Researcher: The target is UDP-N-acetylglucosamine 2-epimerase from Coriobacteriaceae, possibly just one domain of it, and the binder is a nanobody.

Target sequence: MVDSIQDVCFAGDGRLRLLIVVGTRPEIIRLSEVIKKCRRHFDCLLAHTGQNYDYTLNGIFFRDLGLDDPDVYLDCAGDDLGSSIGNIIDRSYKLMAWVKPDALLVLGDTNSCLSAIPAKRLHIPIFHMEAGNRCR

Starting nanobody: DVQLVESGGGVVQPGGSLRLSCVASGYPFSLLIFGWYRQAPGKEREKVAHIDRSGEAFYADSAKGRFTISRDESKNTVYLQMNSLRPEDTAAYYCRAFLKEYREKYWGQGTLVTVSS

Folding the sequences together gives this model.
């Protein structure tokens, strides 16, 4: 049972340490093949923000897409949108400060990409995947 | 099946030092991630430090600057060097091995550290 951010770590096997953050079914669908490829080639952690209370159904959803379960759930759902946004920023900061990834991967224009805010402050390179918005 | 045997606990005065050892067997040592955790009476278990397969060490804020985790591949042993000990470091200390590919955790029986005032 992995119940806290401090129980999560990279293997440290010499491959690039990649943190992937997702929080919604559309993100997981769009990233599913990328996640599979990343887990094969990098030292990966997959974090699920848990930004809605129904994220337990996402476990079945992960299996149906052929994905391993997330390595950690951040439990970011709050009483309203503002508190949920704050939880994503706070808990993704704490996760990244603890596990120290070499890079963060997020899908653009999603709440999960709010994790880019603490990543910037921690000097962690960010890969934004396109979500129908242009990248410069 | 991974087996972990801790040693090195004892009673020490504040400001003193102790070195904990954890001997691992039953799985290739180089493939395991190790951690030291502690649990004081009436408190939740907390991570003190962990060391990954490359030997990179990670520390909780309570341990930074005072404790050092290390691994010796030739002896299949993980160490926790504890310096500048304080009464609040009094706890049972547990070695943990983590096999990340299978998300399996293995625990030692623990070793008691008492820092007497």
């Amino acid at each position: 049972m992995v119940d806290s951010i401090q129980d999560v770590c990279f293997a440290g096997d010499g491959r690039l340490r990649l943190l992937i953050v997702v929080g919604t079914r559309p993100e997981i669908i769009r990233l599913s093949e990328v996640i599979k490829k990343c887990r094969r080639h990098f030292d990966c952690l997959l974090a699920h923000t848990g930004q809605n209370y129904d994220y337990t159904l996402n476990g079945i959803f992960f299996r149906d897409l052929g994905l391993d379960d997330p390595d950690v759930y951040l439990d970011c759902a709050g009483d309203d949108l503002g508190s949920s946004i704050g939880n994503i920023i706070d808990r993704s900061y704490k996760l990244m400060a603890w596990v120290k990834p070499d890079a963060l991967l997020v899908l653009g224009d999603t709440n999960s990409c709010l994790s880019a805010i603490p990543a910037k402050r921690l000097h962690i390179p960010i890969f934004h995947m396109e979500a129908g918005n242009r990248c410069r | 099946d991974v087996q972990l045997v801790e040693s090195g606990g004892g009673v020490v005065q504040p400001g003193g030092s102790l070195r904990l050892s954890c001997v691992a067997s039953g799985y290739p040592f180089s493939l395991l991630i190790f951690g030291w955790y502690r649990q004081a009476p009436g408190k939740e278990r907390e991570k003190v430090a962990h060391i990954d397969r490359s030997g990179e060490a990670f520390y909780a804020d309570s341990a930074k600057g005072r404790f050092t985790i290390s691994r010796d591949e030739s002896k299949n042993t993980v160490y926790l060097q504890m310096n500048s000990l304080r009464p609040e470091d009094t706890a049972a200390y547990y070695c943990r091995a983590f096999l990340k590919e299978y998300r399996e955790k293995y625990w030692g029986q623990g070793t008691l550290v008492t820092v007497s005032s």

Numbering runs sequentially along each chain, without an antibody scheme. Where is the site?

Modeller: It centres on the target's loop from C9 to G12, flanked by Q6 and D7 in a helix, R17 in a strand, and W98 and K100 further along the chain. All structures and outcomes here are computed, and none is measured.

Researcher: The starting design is our running best. Would R103M, in CDR3, strengthen its grip?

Modeller: No, the predicted grip is far weaker. The arginine only grazes the target's D69, P70 and D71, yet the methionine variant has no reliable placement. Losing a positive charge near those aspartates may matter.

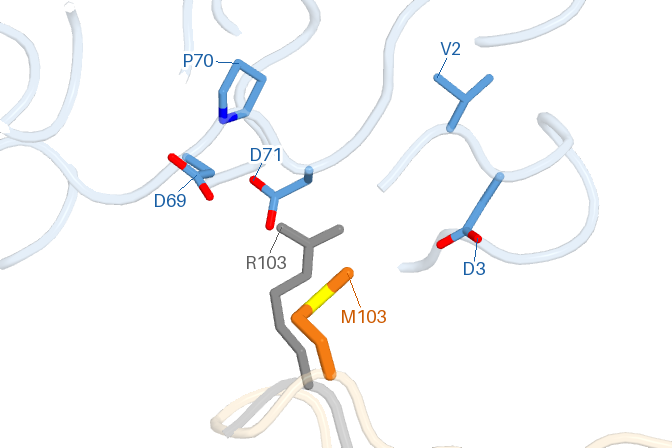
R103M near target D69, P70 and D71, with the old side chain gray, the new one orange and target residues blue. Throughout, dashed lines are the polar contacts of just the one model drawn; a bond that most other predictions lack is treated as absent in the text.

Researcher: Does F98N, also in CDR3, tighten or loosen the modelled complex?

Modeller: It loosens it. The phenylalanine rests against target C9, while asparagine leaves the binding arrangement uncertain. A small amide may be a poor substitute for a ring.

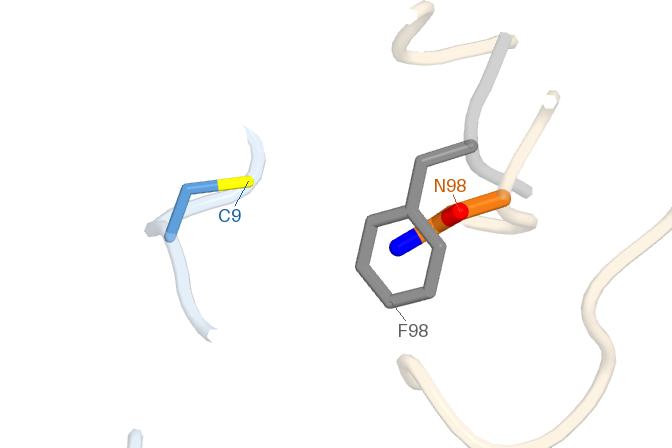
F98N beside target C9.

Researcher: Should we expect I33Y, in CDR1, to improve the binder?

Modeller: No, expect a steep decline. Isoleucine nestles against target C9 and A11, and no dependable complex emerges with tyrosine, which is probably too bulky.

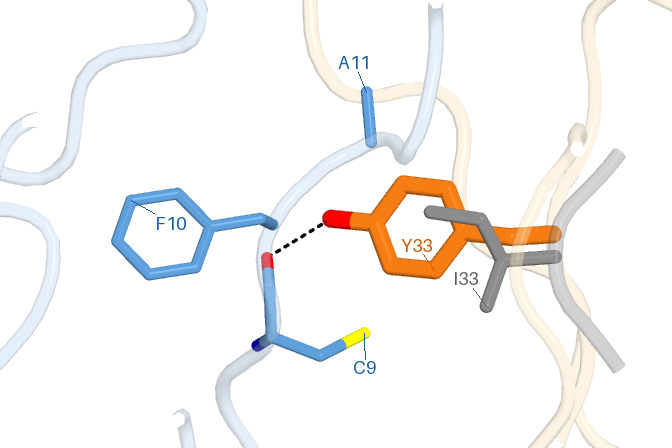
I33Y with target C9, F10 and A11.

Researcher: Summarise the binding consequence of D52T, in CDR2.

Modeller: Reduced binding is predicted. The aspartate lies against target G12. The threonine variant cannot be placed with confidence, so the contacts offer no explanation.

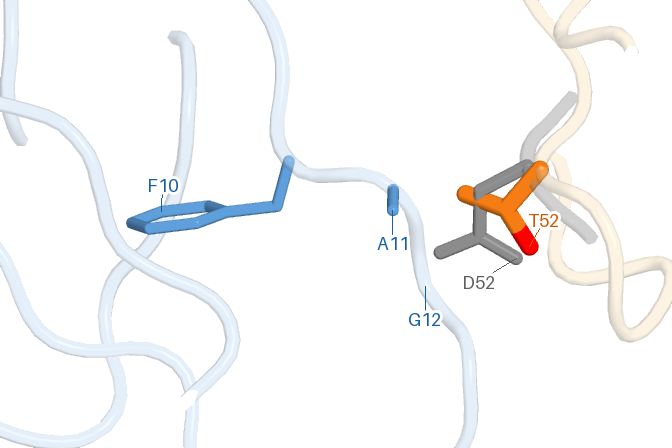
D52T with target F10, A11 and G12.

Researcher: After E56L in CDR2 together with R103P, does the nanobody bind more or less avidly?

Modeller: Far less avidly, by prediction, and with no settled orientation. Leucine cannot keep E56's salt bridge to target R17, while proline removes a charge and constrains CDR3. Either could be responsible.

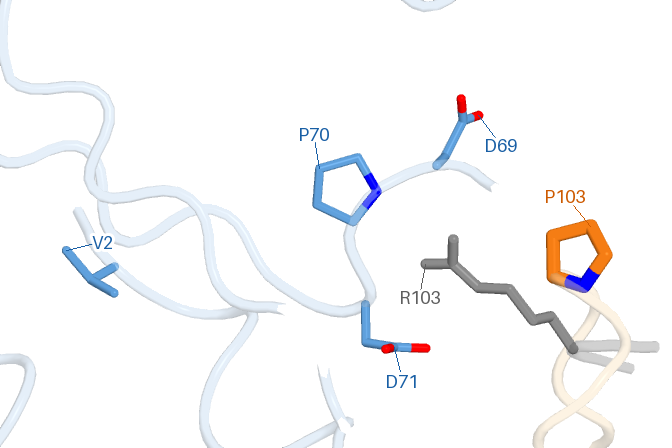
R103P with target V2, D69, P70 and D71.

Researcher: Compared with the running best, does I33L improve binding?

Modeller: No, computed binding declines, and the fit against target C9 and A11 becomes uncertain. Leucine matches isoleucine in size but branches further from the backbone, so shape seems to count.

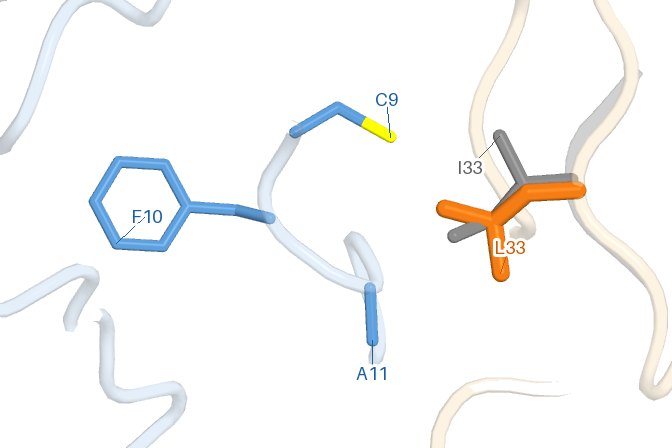
I33L with target C9, F10 and A11.

Researcher: Would S54Q in CDR2, paired with R103E, strengthen the grip?

Modeller: No, the modelled grip is much weaker, with no trustworthy placement. S54 makes a backbone-to-backbone hydrogen bond with target G12, which a longer side chain might disturb. Glutamate at 103 could also repel target D69 and D71. This trial cannot separate the two.

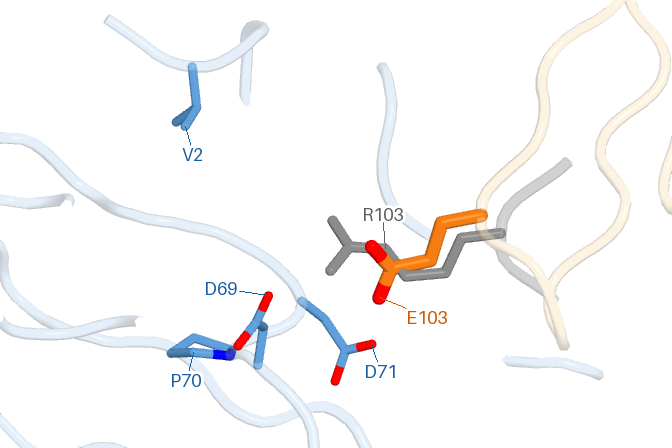
R103E with target V2, D69, P70 and D71.

Researcher: Does Y59F, in CDR2, tighten or loosen the complex?

Modeller: Neither, the modelled complex is about as stable. Both rings just brush target W98, so the hydroxyl appears dispensable.

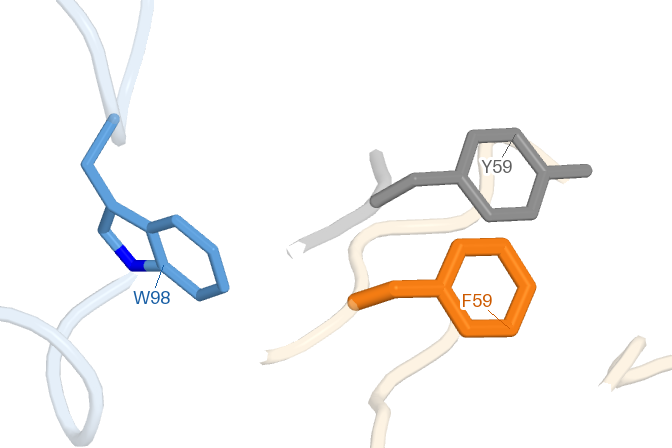
Y59F beside target W98.

Researcher: Should we expect improvement from F98W with R103N?

Modeller: No, expect no meaningful change. Tryptophan keeps the contact with target C9, reaches D7 and hydrogen-bonds to its backbone. Asparagine at 103 makes no lasting contact. A gain may offset a loss, but neither is isolated, and the running best is still the starting design.

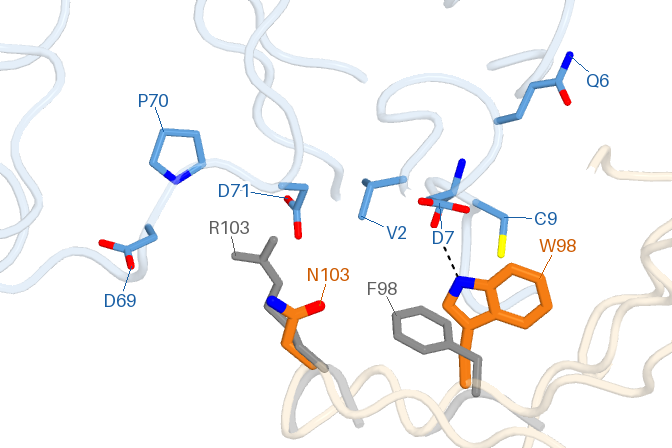
F98W and R103N with target D7, C9, D69, P70 and D71.

Researcher: What is the binding consequence of D52L?

Modeller: Greatly enhanced binding is predicted, making this the running best. Aspartate lies against target G12, whereas leucine covers C9, A11 and G12. These small, uncharged residues plausibly suit a nonpolar side chain with more reach than threonine. Nearby, the binder's R53 gains a salt bridge to target D13, and its S54 settles against G12.

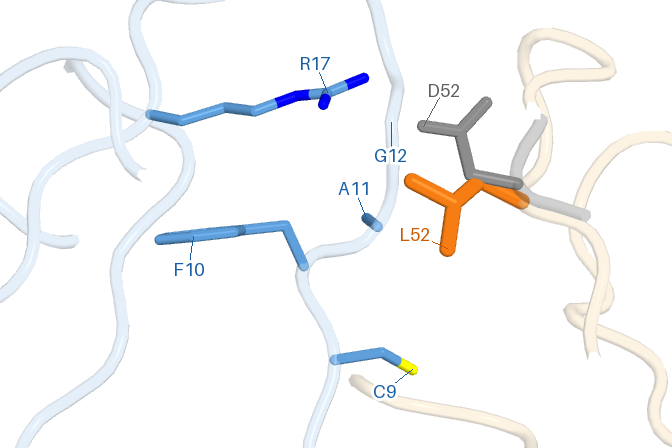
D52L with target C9, A11, G12 and R17.

Researcher: After S54T, is binding more or less avid?

Modeller: Much less avid, the prediction suggests. Threonine keeps serine's backbone bond and contact with target G12, adds another hydrogen bond to that backbone and touches D13. The binder's R103 also meets target D68. These extra contacts do not explain the decline.

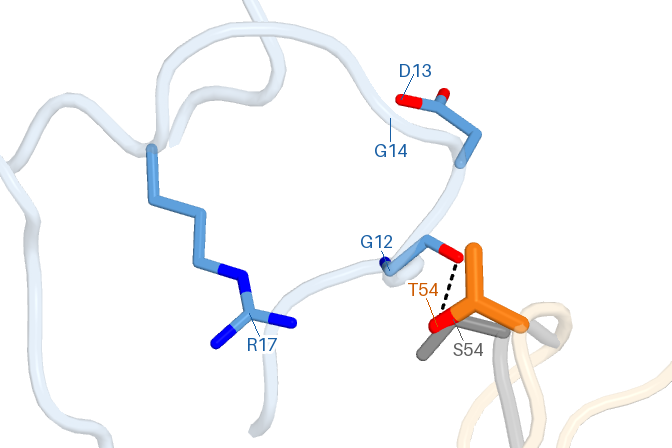
S54T with target G12, D13, G14 and R17.

Researcher: Does K100R with K105L, both in CDR3, improve on the running best?

Modeller: No, predicted binding falls sharply. The binder's K100 lies against target F10 and A11 and hydrogen-bonds to the C44 backbone. Arginine keeps that bond and A11, but loses F10 and approaches the similarly charged target R39. Leucine at 105 loses a faint contact with target D7. Repulsion may contribute, though neither change is tested alone.

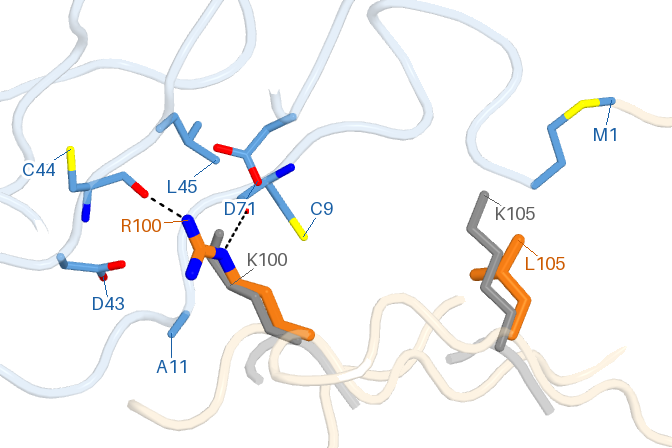
K100R and K105L with target C9, A11, C44 and L45.

Researcher: Would I33V with R96L, in CDR3, strengthen the grip?

Modeller: Yes, the predicted grip is stronger, and both changes enter the running best. Valine keeps target A11 but releases C9, and leucine at 96 gives up a salt bridge to D7. Meanwhile the binder's R53 closes against target D13, and its R103 against D68. The binder may seat better, but neither change alone can take the credit.

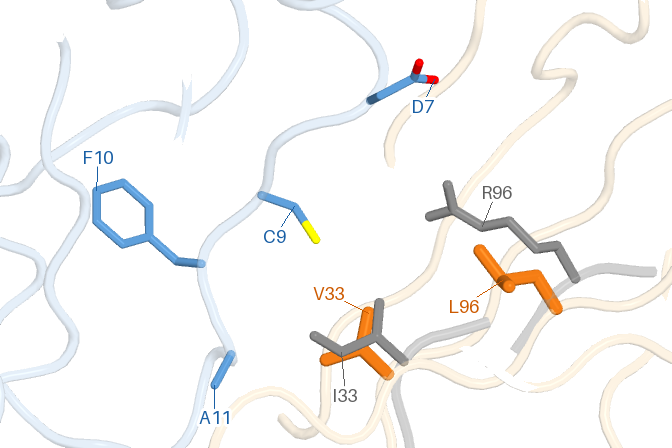
I33V and R96L with target D7, C9, F10 and A11.

Researcher: Does F98H tighten or loosen the modelled complex?

Modeller: It tightens it, and histidine is carried forward. By now the phenylalanine only skims target C9, and histidine has no persistent target contact. The binder's K100 switches its hydrogen bond from the backbone of target C44 to that of C9. The benefit may be indirect, with a smaller ring still supporting CDR3 where asparagine perhaps cannot.

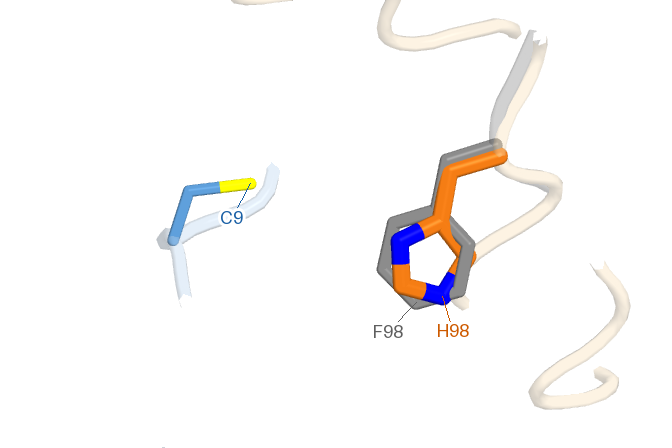
F98H beside target C9.

Researcher: Should we expect E56R to improve the binder?

Modeller: No, expect a large decline, with no credible bound arrangement. Glutamate pairs with target R17, so arginine probably turns attraction into repulsion.

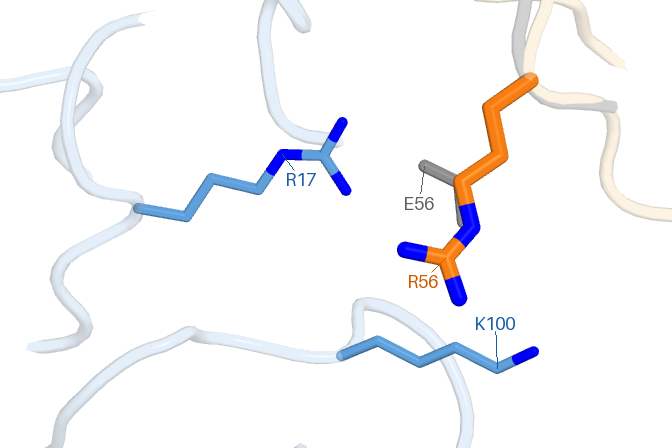
E56R laid onto the earlier design's pose, with target R17 and K100.

Researcher: Summarise the consequence of K100I in the binder.

Modeller: Computed binding is reduced. Isoleucine still touches target A11, but its side chain cannot replace lysine's hydrogen bond to the C9 backbone, a likely cost. The binder's R103 gains a bond to the target's P70 backbone, apparently without compensating.

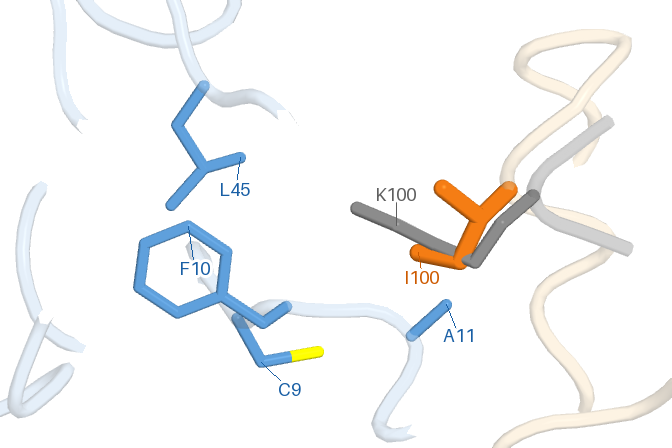
K100I with target C9, F10, A11 and L45.

Researcher: After L52D, does the nanobody bind more or less avidly?

Modeller: Far less avidly in the model. Aspartate retains target A11 and G12 but loses C9, even as the binder's R103 bonds to the target's P70 backbone. This supports the inference that the patch prefers nonpolar cover to a charge.

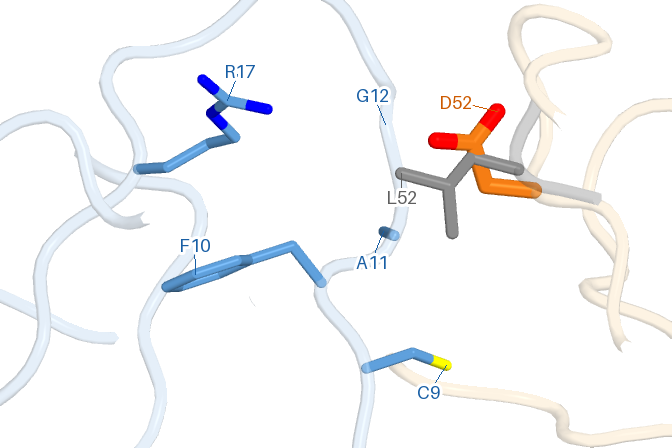
L52D with target C9, A11, G12 and R17.

Researcher: Does S54T improve binding in the present running best?

Modeller: No, predicted binding declines. Threonine preserves the backbone bond to target G12 and presses against that residue. The contacts reveal no clear cause, though branching may be awkward so close to the target's backbone.

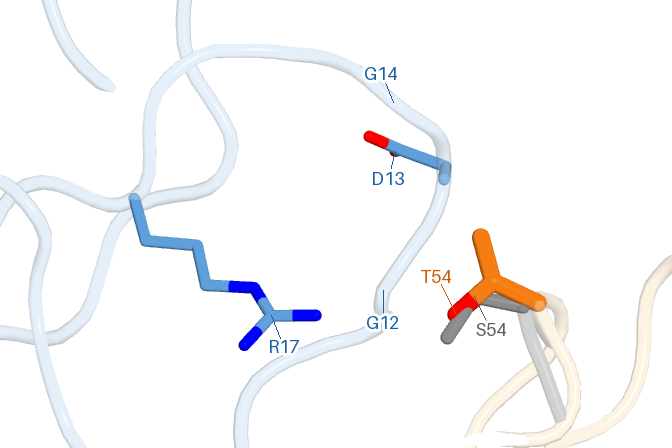
S54T with target G12, D13, G14 and R17.

Researcher: Which design is best overall?

Modeller: The one carrying I33V, D52L, R96L and F98H. It is predicted to bind far better than the start, with a confidently modelled interface.

Final nanobody: DVQLVESGGGVVQPGGSLRLSCVASGYPFSLLVFGWYRQAPGKEREKVAHILRSGEAFYADSAKGRFTISRDESKNTVYLQMNSLRPEDTAAYYCLAHLKEYREKYWGQGTLVTVSS

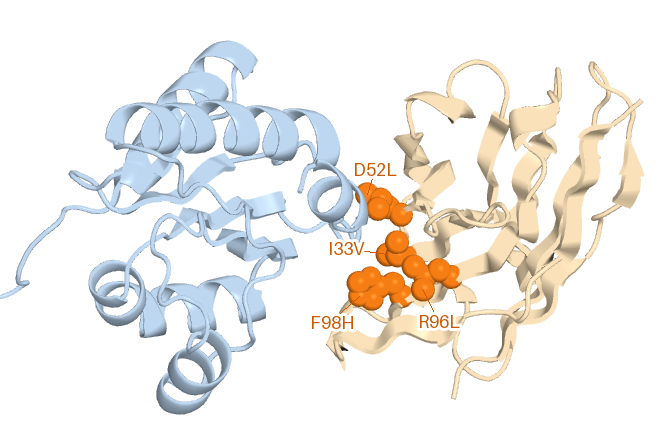
The whole final complex, with the target pale blue, the binder pale orange and side chains that differ from the start as orange spheres.

Researcher: What does this target want from a binder?

Modeller: The predictions favor close nonpolar cover of its C9 to G12 loop, above all by leucine at binder position 52, with a compact, beta-branched residue such as valine at 33. The backbones of binder residues 53 and 54 bond to that loop, and serine is preferred at 54. In CDR3, they favor a small ring, histidine, at 98 and lysine at 100 to reach the target's C9 backbone.

Around this core, they favor complementary charges: the binder's E56 with target R17, R53 with D13, and R103 with D71, although R103 also lies near the target's positive R39. The binder's Y37, K47, H50 and F58, never varied here, meet target D7, Q6, C9, W98 and K100.

The predictions argue against tyrosine or leucine at 33, aspartate or threonine at 52, threonine at 54, a positive charge at 56, asparagine at 98, isoleucine at 100 and methionine at 103. They also caution against judging a change by added contacts alone.